# Tuning a nanobody against a DUF3168 protein

How does one binder grip a surface that is both greasy and charged? That was the problem at this site on a DUF3168 domain-containing protein from Alphaproteobacteria. A helix set aromatic rings beside a lysine and an aspartate, while nearby loops mixed valines and a proline with more charges. A binder had to cover the nonpolar parts without stranding polar groups away from water.

Target sequence: MSAGWELQKAVYDALSVPGVLAAPVYDDVPQGAAMPYVAIGDSTIALAGSKTDDGEDHSLTLHVWSQYAGRRETKELLGQIKAALHGRPLVLSGHALVRLRFDFASDFADVDEQTRHGVIRFAALTNPD

Starting nanobody sequence: QVQLVETGGGLVQAGGSLRLSCAASGNSISGYNVGWYRQAPGKQRELVAAIFSNGGTKYADSVQGRFTISRDNAKNAVYLQMNSLTPEDTAVYFCNALPGLGSPDRYGEDYWGQGTQVTVSS

None of these binders was made or tested, and all structures and binding effects are predictions. Numbering runs sequentially along each chain, without an antibody scheme. A script chose the mutations and applied them to the best design so far, called the current lead.

## N54->E + L101->I

The binder's N54, in CDR2, lay against target V91 and hydrogen-bonded to its backbone. L101, in CDR3, nestled among target W5, Q8, K9, Y12 and D27, with its backbone hydrogen-bonded to D13. The predicted affinity of N54->E + L101->I sank far below that of the starting design.

No reliable bound structure emerged, and this pair alone could not show which mutation was responsible.

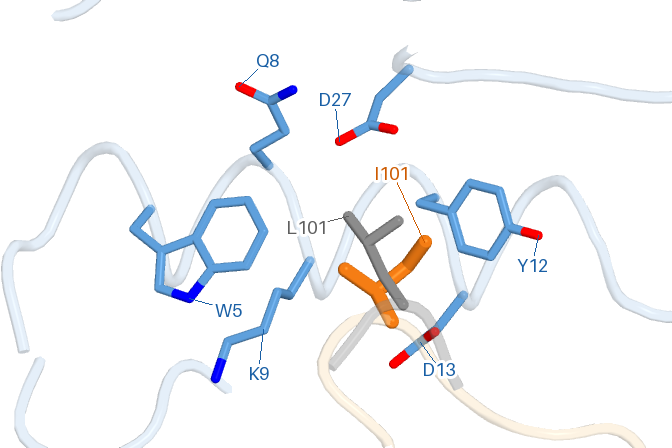
L101->I laid onto the earlier design's pose, with the old side chain gray, the new one orange and target W5, Q8, K9, Y12, D13 and D27 blue. Here and below, any dashes link polar atoms that lie close in one sampled model; the text counts only contacts that most of the models share.

## N54->V

This variant changed only the asparagine bonded to target V91. With N54->V in the binder, predicted binding went down sharply.

The binder could not be placed with confidence. Valine has no polar side-chain group, so losing the hydrogen bond was a plausible cause.

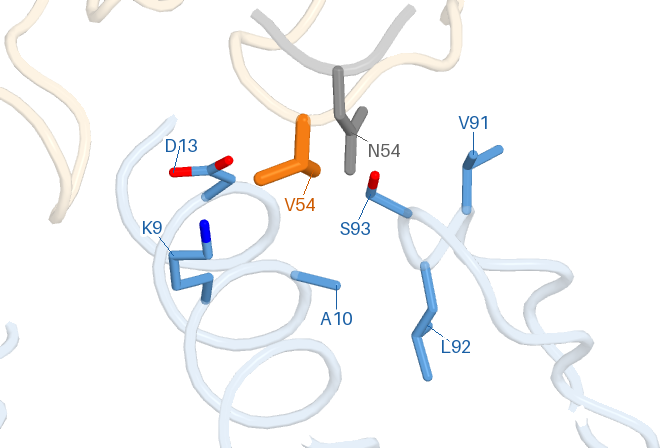
N54->V near target V91, L92 and S93.

## N96->W + L101->M

In CDR3, N96 only grazed target P18, while L101 occupied the pocket around target W5 and Y12. N96->W + L101->M was predicted to be about on par with the current lead, so the starting design stayed.

The tryptophan rested on target V17 and P18. The methionine kept leucine's contacts except the one with Q8. Both mutations may have been neutral, or a gain may have offset a loss.

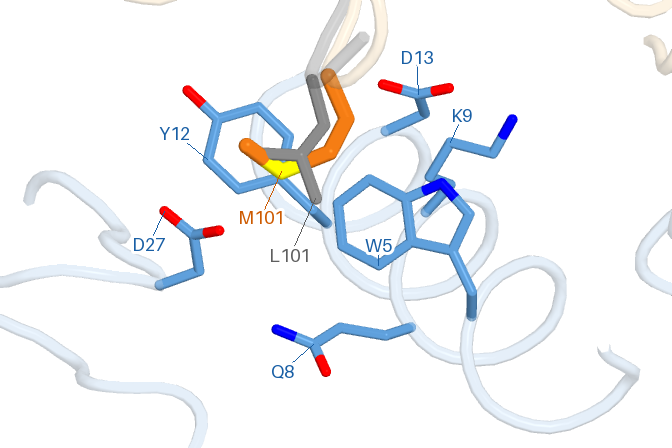
L101->M among target W5, Q8, K9, Y12, D13 and D27.

## L98->V + G100->S

Also in CDR3, L98 leaned on target S16, and G100 brushed target Y12 and D13. Applying L98->V + G100->S yielded a tighter predicted binder, which became the current lead.

V98 now met target P18, while S100 made only light contact with D13. Elsewhere, the binder's Y107 lost its packing against target Y12 and Y26 and its hydrogen bond to the D27 backbone. Valine against a nonpolar proline ring may have outweighed those losses, but neither mutation was tried alone.

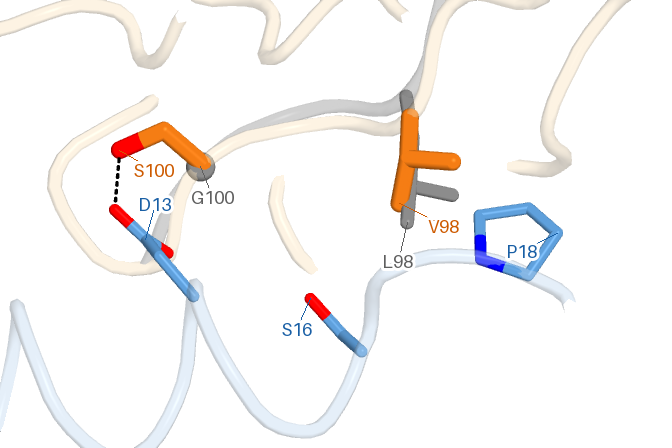
L98->V + G100->S beside target D13, S16 and P18.

## P99->H

The binder's P99, between the two new residues, made only glancing contact with target Y12. The call for P99->H was that predicted binding fell steeply.

There was no dependable pose to inspect. Proline restricts the backbone, so it may have been holding CDR3 in shape for its neighbors.

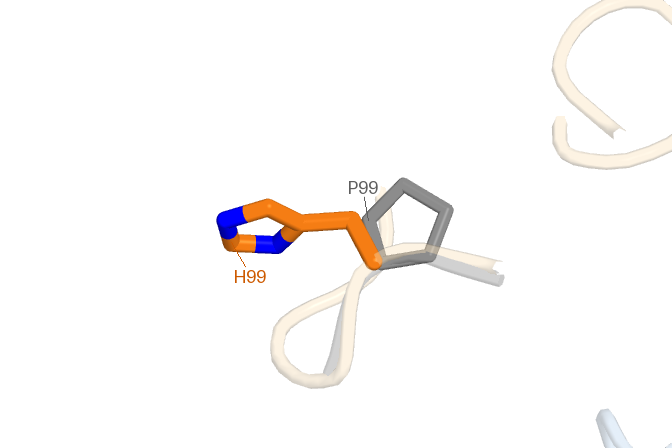
P99->H laid onto the earlier design's pose, with no target residue close enough to draw.

## G108->A + D110->Q

Further along CDR3, G108 had no lasting contact with the target, and D110 skimmed target P18. Predicted affinity for G108->A + D110->Q went up, and both mutations were carried forward.

The contacts were essentially unchanged and did not explain the gain. Alanine may have stiffened the loop, or removing a negative charge may have suited a site bearing several aspartates.

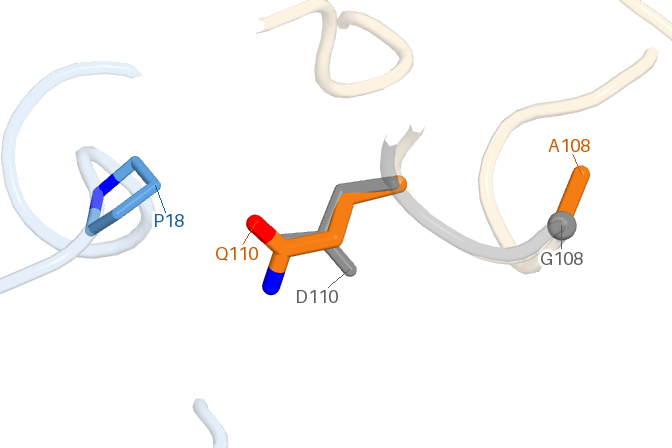
G108->A + D110->Q with target P18.

## S53->H

S53, in CDR2, sat just within reach of target D13. The S53->H variant's modelled affinity dropped below that of the current lead.

Histidine did form a hydrogen bond to D13. That bond perhaps failed to repay the cost of fitting a larger ring and displacing water from the aspartate.

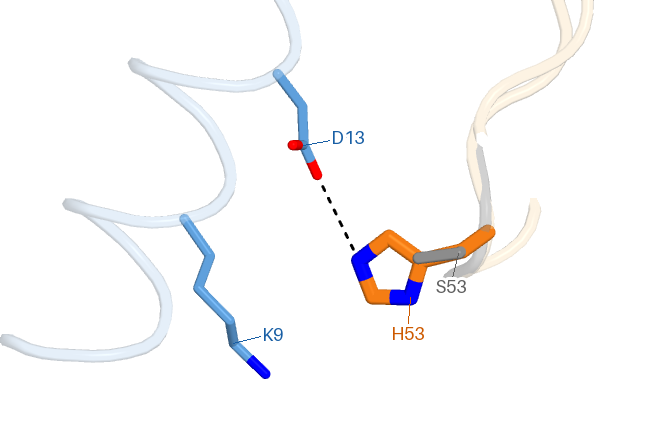
S53->H near target K9 and D13.

## V98->A + S103->T

In CDR3, V98 rested on target P18, while S103 had no consistent partner on the target. When V98->A + S103->T was introduced, computed binding went down a long way.

No convincing complex was found. Trimming valine to a methyl group could have removed the packing against P18, though the threonine might also have contributed.

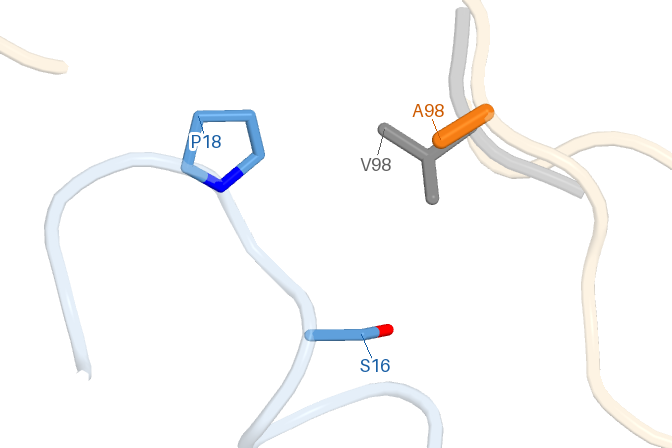
V98->A beside target S16 and P18.

## N54->T + R106->K

The binder's N54 still bonded to the backbone of target V91. R106 in CDR3, originally salt-bridged to target D27, by now only brushed D27 and Y12. N54->T + R106->K was predicted to be a poorer binder than the current lead.

Threonine kept the packing against V91 but lost the hydrogen bond, and lysine just reached D27. Together with N54->V, this suggested that asparagine's bond mattered, although the lysine's share was unknown.

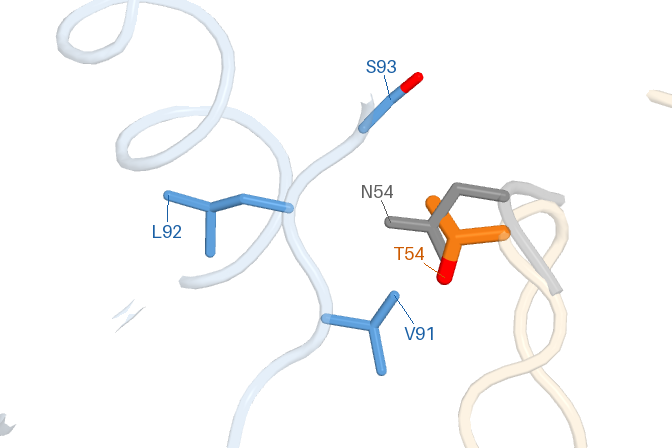
N54->T beside target V91, L92 and S93.

## F52->R

The ring of F52, in CDR2, covered target D13, A14 and V17. F52->R yielded a far looser binder in the prediction.

Its placement on the target was uncertain. Arginine could in principle pair with D13, but it was probably a poor substitute for an aromatic ring over nonpolar A14 and V17.

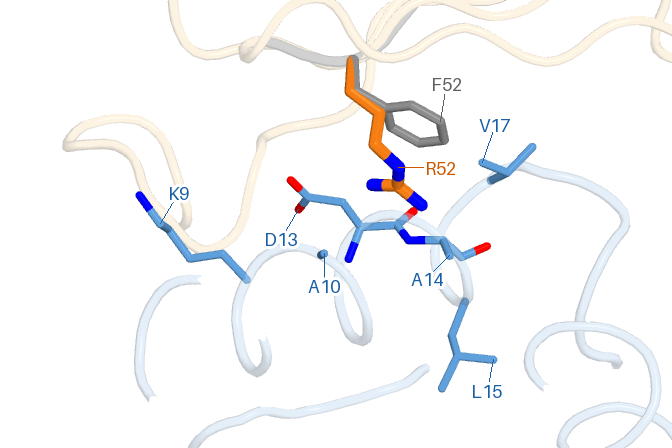
F52->R laid onto the earlier design's pose, near target D13, A14 and V17.

## S53->D + R106->E

The binder's S53 lightly touched target D13, as R106 did target Y12 and D27. For S53->D + R106->E, the computed verdict was that binding was down heavily.

No trustworthy pose resulted. Each mutation put a negative charge near a target aspartate, making repulsion a likely reason, though their effects could not be separated.

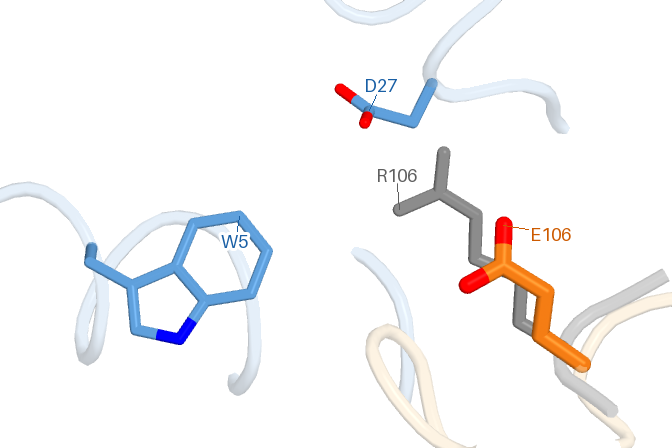
R106->E with target W5 and D27.

## A50->V

A50, in CDR2, made no persistent contact with the target. Predicted affinity for A50->V rose, and this variant became the current lead.

Valine reached target V17, which the binder's L47 and F52 already touched. Its two extra methyl groups probably filled a gap in that nonpolar cluster.

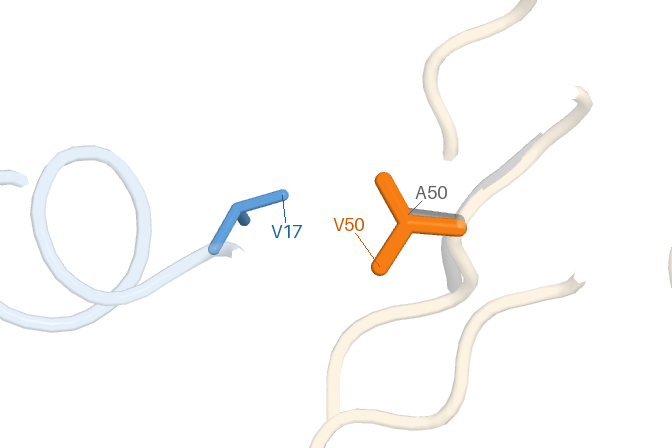
A50->V beside target V17.

## L101->I

The binder's L101 still sat among target W5, Q8, K9, Y12 and D27, and this time L101->I came alone. The variant's predicted affinity sank far below that of the current lead.

Isoleucine kept the backbone hydrogen bond to target D13 but lost contact with Q8. The binder's framework residue W112 also came away from target P18. Isoleucine branches closer to the backbone than leucine, which may have altered how the loop was seated.

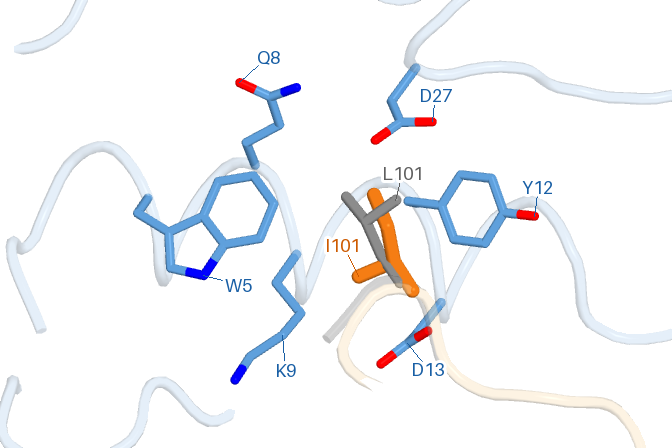
L101->I among target W5, Q8, K9, Y12, D13 and D27.

## L101->N

Here a polar side chain of similar shape replaced the leucine lying against target W5 and Y12. With L101->N in place, expected binding went down drastically.

The bound arrangement could not be pinned down. An amide would probably give up favorable contacts with water and gain little between those aromatic rings.

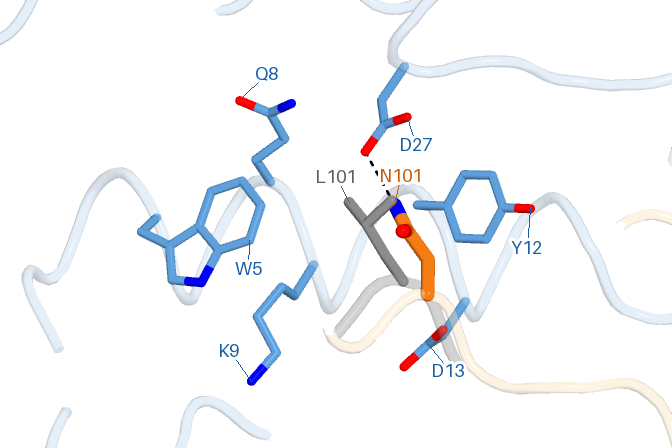
L101->N with target W5, Q8, K9, Y12, D13 and D27.

## L101->Y

The same leucine, spanning the target's helix and D27, gave way to a larger aromatic residue. L101->Y was modelled as a poorer binder than the current lead.

Tyrosine kept all of leucine's contacts and added hydrogen bonds to target Q8 and D27. The binder's R106 and Y107 gained bonds to target Y12 and D27, respectively. However, binder S100 lost a hydrogen bond it had by then formed with target D13, and W112 lost its packing on P18. Accommodating the ring may have shifted the binder off more valuable contacts.

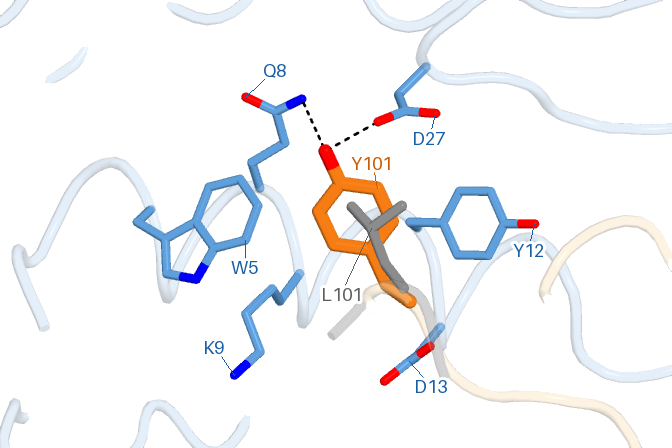
L101->Y among target W5, Q8, K9, Y12, D13 and D27.

## The final design: A50->V + L98->V + G100->S + G108->A + D110->Q

The best design was the lead established by A50->V. It was predicted to bind far better than the starting nanobody, with a confidently modelled interface.

Final sequence: QVQLVETGGGLVQAGGSLRLSCAASGNSISGYNVGWYRQAPGKQRELVAVIFSNGGTKYADSVQGRFTISRDNAKNAVYLQMNSLTPEDTAVYFCNAVPSLGSPDRYAEQYWGQGTQVTVSS

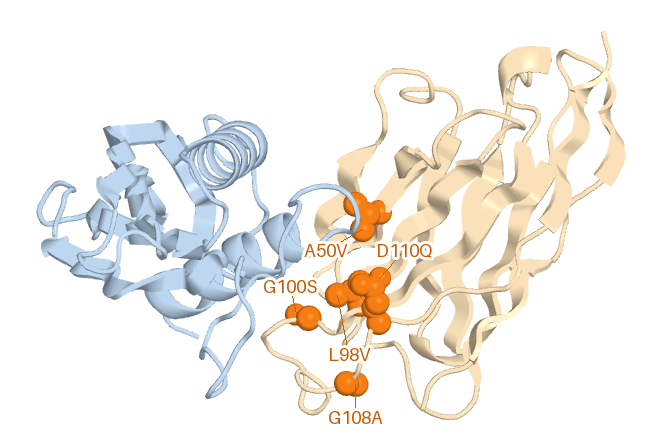
The final complex, with the target pale blue, the binder pale orange and side chains that differ from the start as orange spheres.

## What this target wants from a binder

The predictions favored close nonpolar packing around target V17 and P18. The binder's L47, V50 and aromatic F52 gathered around V17, while Y37, N96, V98 and W112 met P18. In the pocket by target W5 and Y12, they favored leucine at binder position 101. Isoleucine, asparagine and tyrosine all fared worse, and methionine held level in its only appearance, paired with N96->W.

The favored polar contacts were few and well placed. Binder N54 and Y37 bonded to the backbones of target V91 and P18, while S100 and the backbone of L101 bonded to target D13. The predictions also favored keeping proline at binder position 99, a small serine at 53, and the A108 and Q110 pair, despite their sparse contacts.

They argued against arginine at binder position 52 and giving up the amide at 54. Paired mutations also cast doubt on shrinking V98 or placing acids near target D13 and D27. Extra hydrogen bonds were no guarantee of progress: S53->H and L101->Y both added them, and both lowered predicted affinity.